# Fitting a nanobody to the helices of ZapA

A helical surface that mixes greasy side chains with acidic ones poses a chemical problem: a binder has to cover the nonpolar parts without stranding charges or hydrogen-bonding groups. Here the target is the cell division protein ZapA from Nitrososphaerota, possibly a single domain of it, and the binder is a nanobody. Nobody measured binding; every structure and outcome below is a computer prediction.

Target sequence: MIKEKIKVNNRSYDISLNEQTQMYAMKLRRLYQQSYSDMDSFDEVSSEISSTISNLLKHAASPEVREDDMDGVIQQILKMYEKSVKK

Starting nanobody: QVQLVESGGGSVQAGGSLRLSCVASGDLSNIYAMGWFRQAPGKEREGVAALQTGDGSTYYADSVKGRFTVSLDNAKNTVYLQMNSLKPEDTALYYCAAGRVRGKLALLTILYAYWGQGTQVTVSA

Backbone model:
Amino acid sequence: MIKEKIKVNNRSYDISLNEQTQMYAMKLRRLYQQSYSDMDSFDEVSSEISSTISNLLKHAASPEVREDDMDGVIQQILKMYEKSVKK
Amino acid sequence: QVQLVESGGGSVQAGGSLRLSCVASGDLSNIYAMGWFRQAPGKEREGVAALQTGDGSTYYADSVKGRFTVSLDNAKNTVYLQMNSLKPEDTALYYCAAGRVRGKLALLTILYAYWGQGTQVTVSA
């Protein structure tokens, strides 16, 4: 488990990366690639992206992420995830 | 492949206005959203304003609502950001982006595949 405190727009969030939240981060990366390669399923992929982001933020960040902070928090979580998987 | 070129950045006093332009070229057939993002020194890149190329729906960060307007000229493949009532806090490198994104997700940097090189906006007190 990886834990960090991050700051976005002068607000602090506690981030926890466990097996579940790493799964959501990995799924988000896969769905991103799929959105650009699979023209026929764009609406389904878009819906899955939205729910995956919701689950990632709900389970990995505390307190609840403000709408204006979502992008910044997701960017930080994905940076933490990428570091955790590199050799 | 999509290329994006921003222009219109510069220095202005607080309360002033600037208009940014972003010319898109290449294969735009599957681009569903275009948007403006910014990065201030020491901060993460953040969404500012975005629009859906199909229905023209627009989305704005709360910090810029009522001050900034995003628009698209389809004939020129150019997206604009009209920035009014500028504040020192708006100082940043502004990027144009294009991607396959819907709805409020259009303000999320991580979903965009194509990026310009940025244009600097500096707002002095």

Numbering runs sequentially along each chain and follows no antibody scheme. Every change is to the nanobody, and each mutant is built on and compared with the current lead, initially the starting design.

## Y112W

In the CDR3 loop, Y112 makes a backbone hydrogen bond to target Y32. What does tryptophan here do to the interaction?

Prediction: It loosens it, so the lead stays.

W112 only grazes target Y32 and Y36. The hydrogen bond disappears, and binder L105 leaves target S50. Since tryptophan offers the same backbone atoms, its larger ring probably shifts the loop.

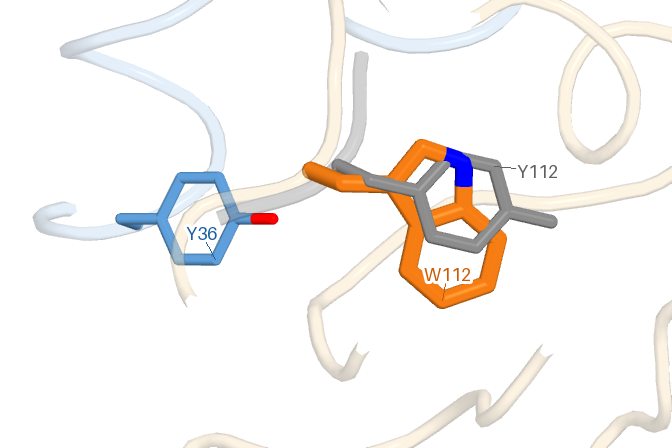
Y112W beside target Y36, with the old side chain gray, the new one orange and target residues blue. Here and below, any dashes link polar atoms that lie close in one sampled model; the description keeps to bonds found in a majority of the models.

## L107H

L107, also in CDR3, just brushes target D71. Is histidine enhancing, neutral or detrimental for affinity?

Prediction: Strongly detrimental, and the change is dropped.

H107 skims target E67 and D71. Binder I110 gains a backbone hydrogen bond to target Y32, but binder K104 loses its salt bridge to target E67, and binder N30 and T109 lose packing. The ring may unsettle neighbours that do more at the interface.

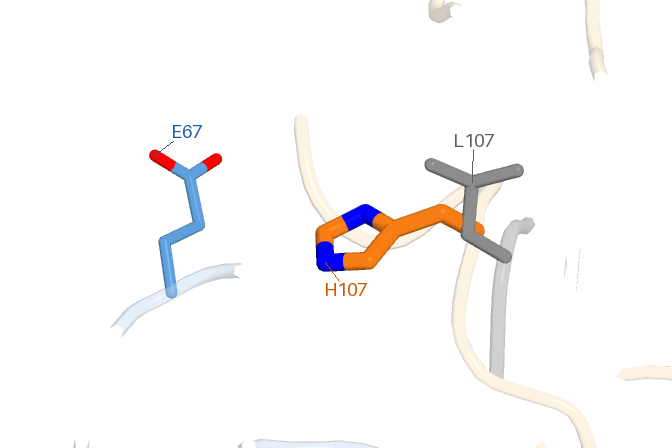
L107H beside target E67.

## Y32L

The binder's own Y32, in CDR1, rests against target F42. How does leucine affect complex formation?

Prediction: Complex formation is favoured, and this mutant becomes the current lead.

L32 rests against the same phenylalanine, so the contacts do not explain the gain. A compact, nonpolar side chain may simply fit that ring more comfortably.

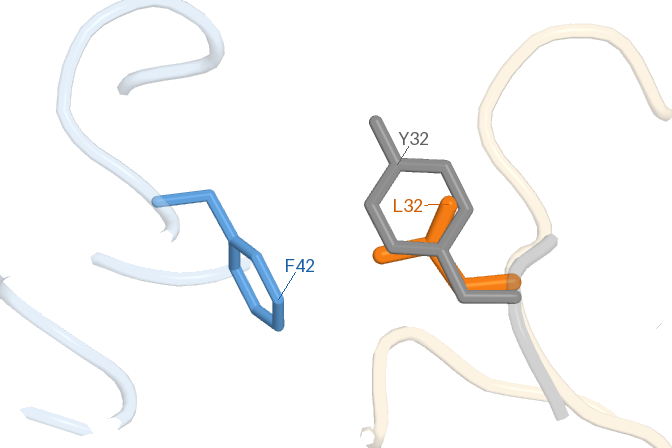
Binder Y32L beside target F42.

## N30R, L107N and L108Y

N30 in CDR1 lies against target M39. In CDR3, L107 brushes target D71 and L108 presses against it. Could these changes weaken the interaction?

Prediction: Unlikely; they should strengthen it, and all three enter the lead.

R30 keeps target M39 and hydrogen-bonds to the backbone of target Y36, while N107 stays peripheral. Y108 spreads across target I53, M70 and D71. Binder L105 adds contact with target S46 and I49, though binder T109 loses packing against D71. Arginine's reach and tyrosine's broad face plausibly help, but this mutant cannot separate their contributions.

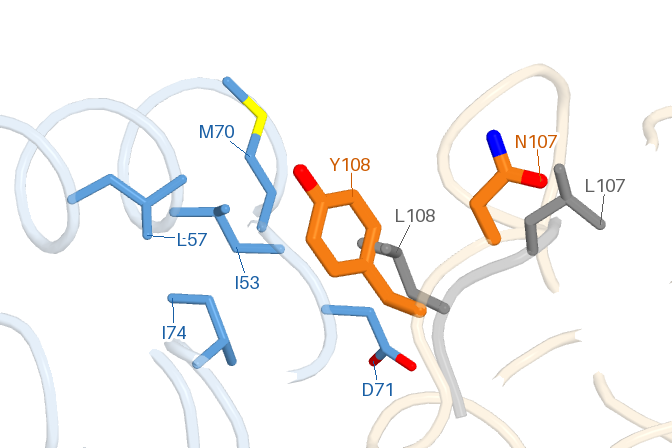
L108Y and L107N with target I53, L57, M70, D71 and I74.

## R100S, R102L and L111Y

All three sit in CDR3. R100 hydrogen-bonds to target S35 and Y36 and lies against Y36 and F42. R102 touches target F42 and forms a salt bridge with D43. L111 meets target I49 and bonds through its backbone to Y36. What happens to the interaction?

Prediction: It loosens greatly, and the lead is unchanged.

No reliable docking arrangement emerges. Removing both arginines probably sacrifices polar anchors, and tyrosine may crowd position 111.

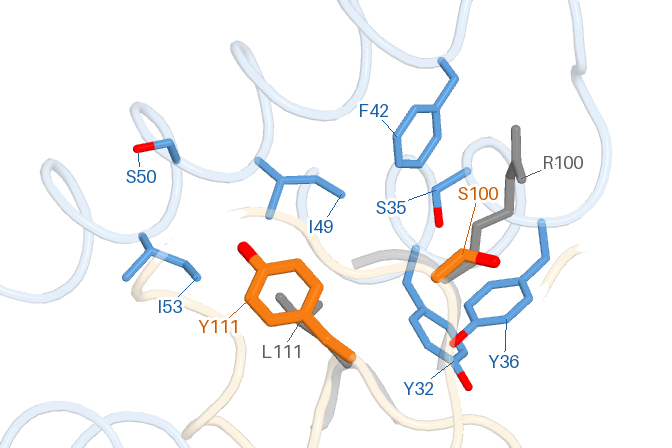
L111Y and R100S, laid onto the earlier design's pose, near target Y36, F42 and I49.

## K104T, L105I and Y112L

Within CDR3, K104 pairs with target E67, L105 covers target S46, I49 and S50, and Y112 now only grazes target Y32 and Y36. Do these changes enhance affinity, harm it or leave it alone?

Prediction: They harm it severely and are discarded.

The binder cannot be placed with confidence. Threonine cannot form the salt bridge, and the other changes may reshape the loop, but none can be singled out.

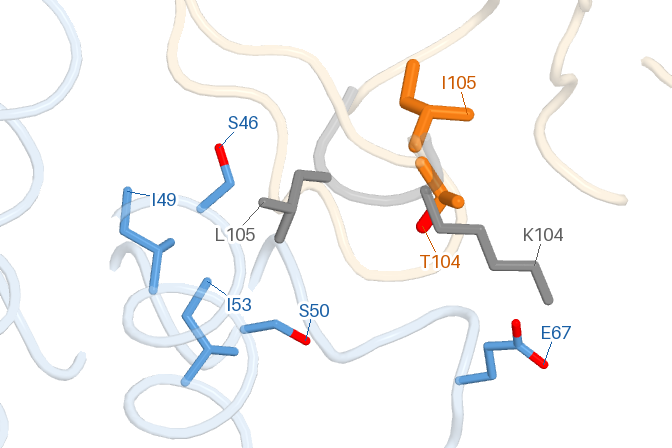
L105I and K104T, laid onto the earlier design's pose, near target I49, S50 and E67.

## R100Y

R100 bonds to the backbone of target S35 while lying along target Y36 and F42. What does an aromatic replacement mean for complex formation?

Prediction: It is strongly disfavoured, so arginine stays.

Y100 contacts all three residues and keeps its backbone hydrogen bond to target Y36. However, the bond to S35 goes, as does binder A113's backbone bond to Y36. Packing alone seems unable to replace arginine's combination of a long stem and a hydrogen-donating tip.

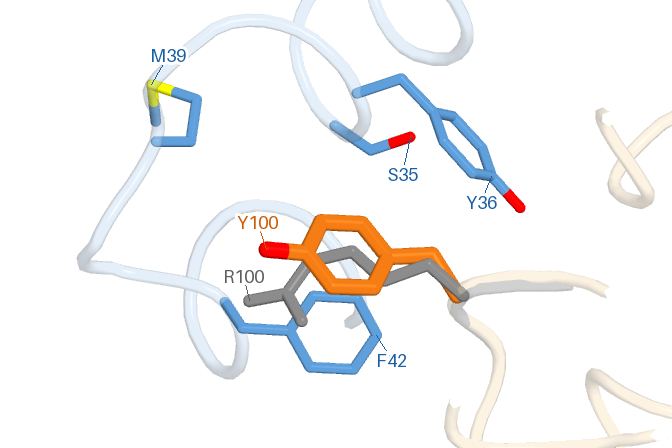
R100Y with target S35, Y36, M39 and F42.

## L32Y, N107L and Y108L

Binder L32 touches target F42, N107 skims target D71, and Y108 covers target I53, M70 and D71. Could restoring the starting residues weaken the interaction?

Prediction: Yes, it likely does, and the lead stands.

Positions 32 and 107 keep their partners, but L108 retains only target D71. Binder R30 loses its hydrogen bond and L105 withdraws from target S46 and I49, although binder T109 regains packing against D71. Reduced nonpolar coverage may contribute, as may undoing the favourable Y32L change.

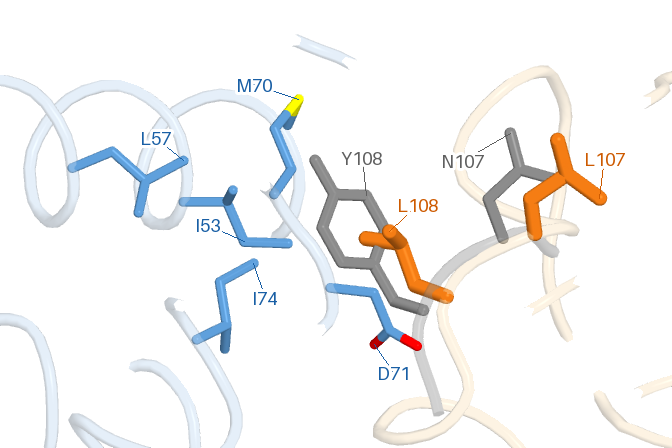
Y108L and N107L with target I53, L57, M70, D71 and I74.

## R100G, R102Y and L105N

Binder R100 and R102 both meet target F42, bonding to target S35 and D43 respectively, while L105 covers target I49 and nearby serines. What do these changes do to the interaction?

Prediction: They loosen it sharply and are not kept.

The modelled complex has no dependable geometry. Losing arginine at 100 could be enough, and the mutant also gives up a salt bridge and a nonpolar side chain.

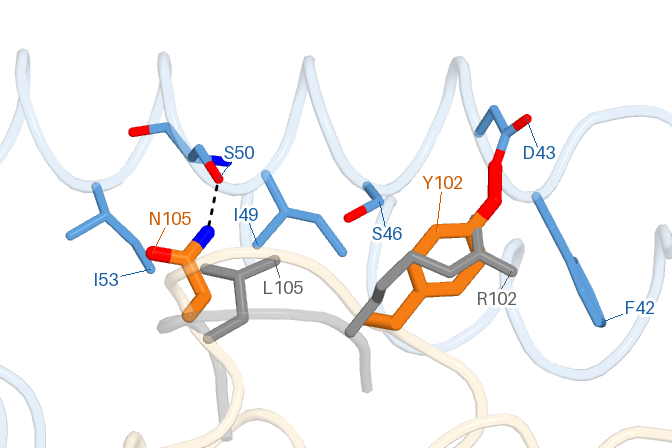
L105N and R102Y with target F42, D43, I49 and S50.

## L105G, T109G and Y112G

In CDR3, L105 lies over target S46, I49 and S50, T109 hydrogen-bonds to target D71 and Q75, and Y112 lightly touches target Y32 and Y36. How would you classify the effect of glycines on affinity?

Prediction: Highly detrimental, leaving the lead in place.

No convincing bound arrangement appears. Glycine removes packing surface and the threonine hydroxyl, and probably makes the loop too flexible.

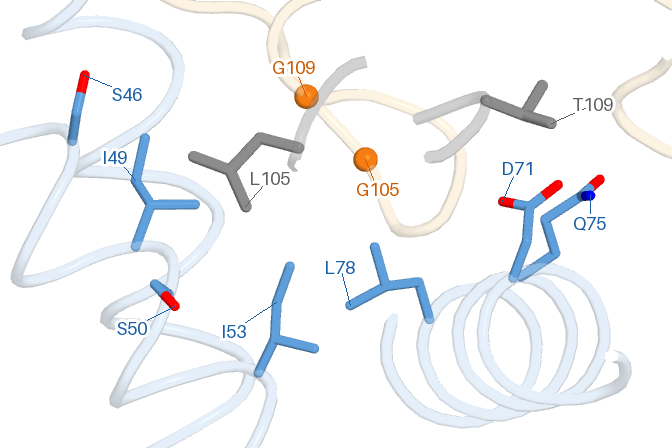
T109G and L105G, laid onto the earlier design's pose, near target I49, S50, D71 and Q75.

## R30W, R100Y and Y114M

Binder R30 and R100 hydrogen-bond to the backbone of target Y36 and S35 respectively, while Y114 in CDR3 just reaches target Y36. Is complex formation helped or hindered?

Prediction: It is heavily disfavoured, and none of the changes survives.

The binder's position becomes uncertain. R100Y is costly by itself, so this mutant says little about the other positions.

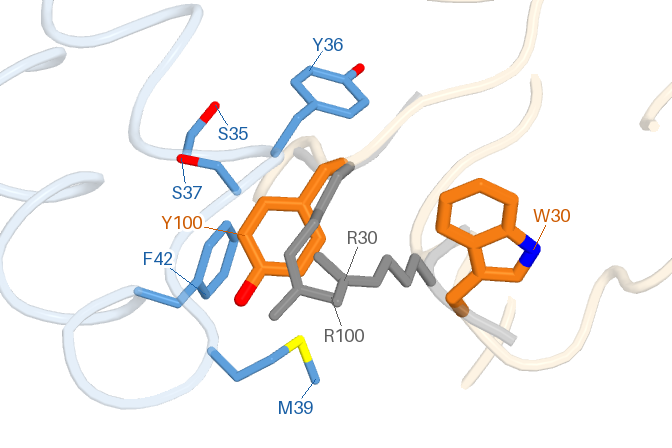
R100Y and R30W, laid onto the earlier design's pose, near target S35, Y36, M39 and F42.

## G99L, R100M and Y108V

In CDR3, G99 grazes target Y36, R100 engages target S35, Y36 and F42, and Y108 covers target I53, M70 and D71. Could these changes weaken the interaction?

Prediction: Yes, very substantially, so the lead holds.

The nanobody docks differently. L99 meets target F42, M100 only skims target D71, and V108 contacts target S50, I53 and M70, bonding to S50 through its backbone. Methionine lacks arginine's polar tip, which may help fix the original orientation.

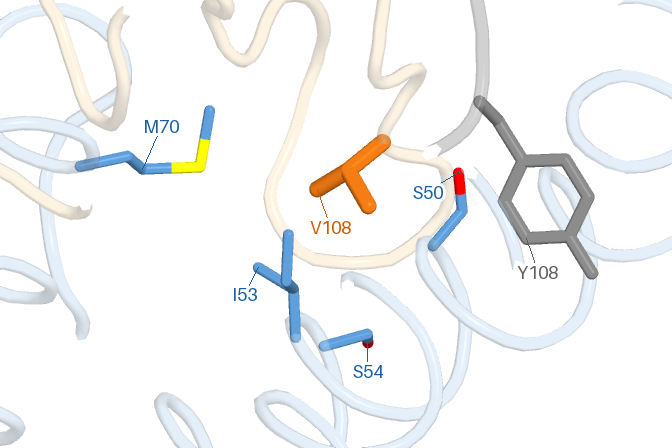
Y108V with target S50, I53, S54 and M70, the old binder laid onto the new pose.

## Y108L

Y108 spans target I53, M70 and D71. What does leucine alone do to the interaction?

Prediction: It loosens it, and tyrosine is retained.

L108 touches target D71 and I74 but misses I53 and M70, and binder L105 slips from target S46 and S50. This isolates a benefit of tyrosine, probably its greater reach across the nonpolar patch.

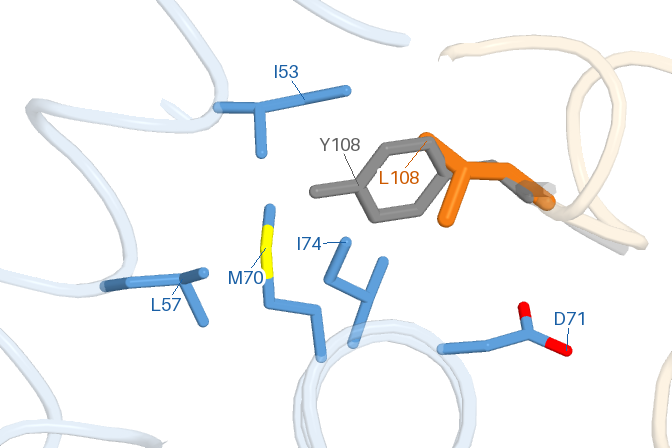
Y108L with target I53, L57, M70, D71 and I74.

## Y112I

Y112 makes only glancing contact with target Y32 and Y36. Is isoleucine enhancing, neutral or detrimental?

Prediction: Very detrimental to affinity, and it is set aside.

I112 makes the same light contacts, and binder L111 gains target Y32. Yet binder R30 and R100 lose hydrogen bonds to target Y36, and binder I110 leaves target Q75. Tryptophan also fares worse here, suggesting that tyrosine's particular shape supports the loop.

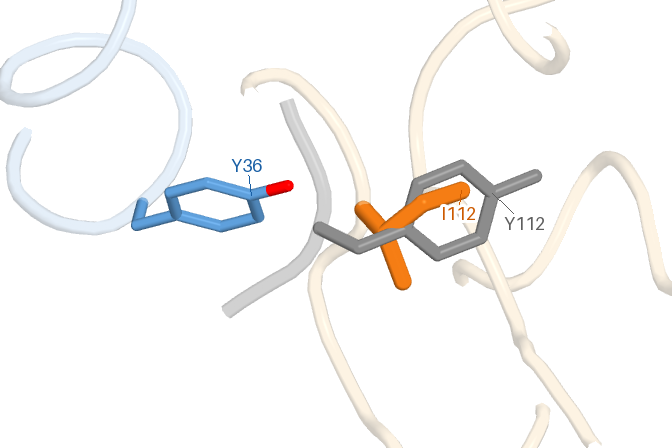
Y112I beside target Y36.

## L32T, I110V and Y114H

Binder L32 meets target F42. In CDR3, I110 nestles among target I74, Q75 and L78, and Y114 brushes target Y36. How does complex formation respond?

Prediction: It is disfavoured, and the lead remains.

T32 and V110 keep their partners, H114 makes no consistent contact, and binder R100 adds target M39. Smaller side chains may fill the same spaces less well, though the contacts give no clear cause.

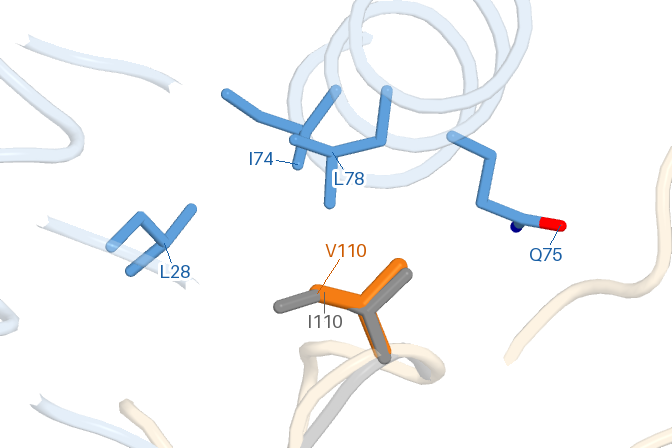
I110V with target L28, I74, Q75 and L78.

## Y108D

Y108 lies across target I53 and M70 and against D71. Could aspartate weaken the interaction?

Prediction: Yes, it likely weakens it drastically, so Y108 stays.

No trustworthy bound structure results. Aspartate would leave the nonpolar patch uncovered and bring a negative charge near target D71, which may explain why it costs more than leucine.

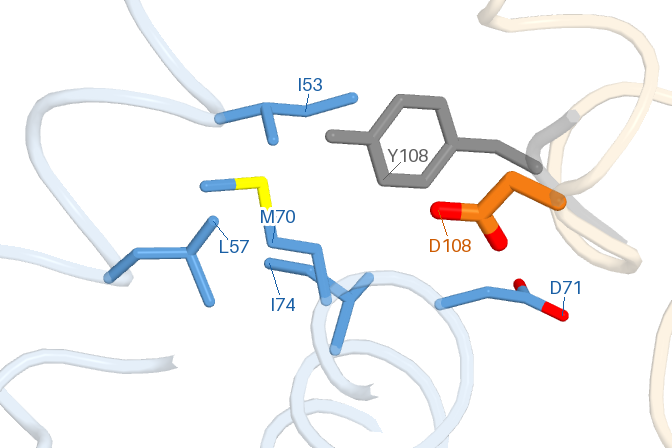
Y108D, laid onto the earlier design's pose, near target I53, M70 and D71.

## L105Y, N107L and T109S

L105 covers target S46, I49 and S50, N107 grazes target D71, and T109 hydrogen-bonds to target D71 and Q75 while resting against Q75. What do these changes do to the interaction?

Prediction: They tighten it, and this mutant becomes the current lead.

Y105 hydrogen-bonds to target S50 and lies against S50 and I53. L107 remains peripheral, and S109 preserves threonine's hydrogen bonds. Binder R30 gains a bond to the backbone of target S37, and binder I110 a backbone bond to target D71. Tyrosine's ring and hydroxyl plausibly suit this mixed surface, but the credit belongs to the set.

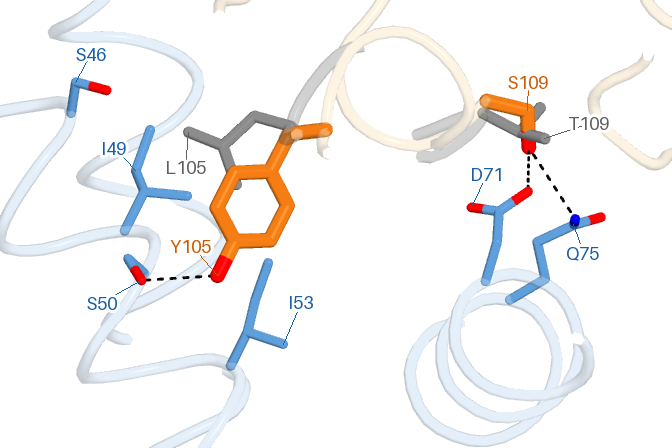
L105Y and T109S with target S46, I49, S50, I53, D71 and Q75.

## What this target wants

That last mutant is the best design overall, carrying N30R, Y32L, L105Y, L108Y and T109S. It is predicted to bind far better than the start, with a confidently modelled interface.

Final nanobody: QVQLVESGGGSVQAGGSLRLSCVASGDLSRILAMGWFRQAPGKEREGVAALQTGDGSTYYADSVKGRFTVSLDNAKNTVYLQMNSLKPEDTALYYCAAGRVRGKYALYSILYAYWGQGTQVTVSA

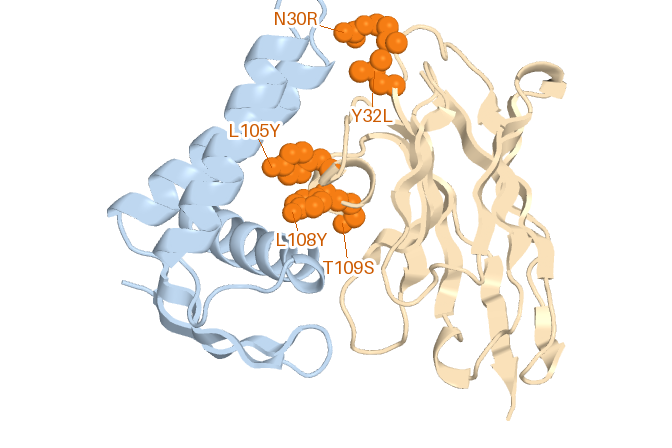
The final complex, with the target pale blue, the binder pale orange and side chains that differ from the start as orange spheres.

Around target S35, Y36 and F42, the predictions favour arginine at binder position 100, which both packs and hydrogen-bonds, and leucine over tyrosine at 32. The best design also pairs binder R30 with target D38 and R102 with target D43, while backbone bonds from binder L111 and A113 hold target Y36.

Across target I53, M70 and I74, they favour a broad tyrosine at binder 108. With less direct evidence, they support tyrosine at 105 beside target S50, a small hydroxyl side chain at 109 for target D71 and Q75, and isoleucine at 110 against target I74 and L78. Framework E44, never varied, adds a salt bridge to target K79.

The predictions argue against replacing R100, shrinking Y108 or making it acidic, and stripping CDR3 down to glycines. They also discourage histidine at 107 and replacing Y112, where side chains that hardly meet the target still seem to shape how their neighbours do.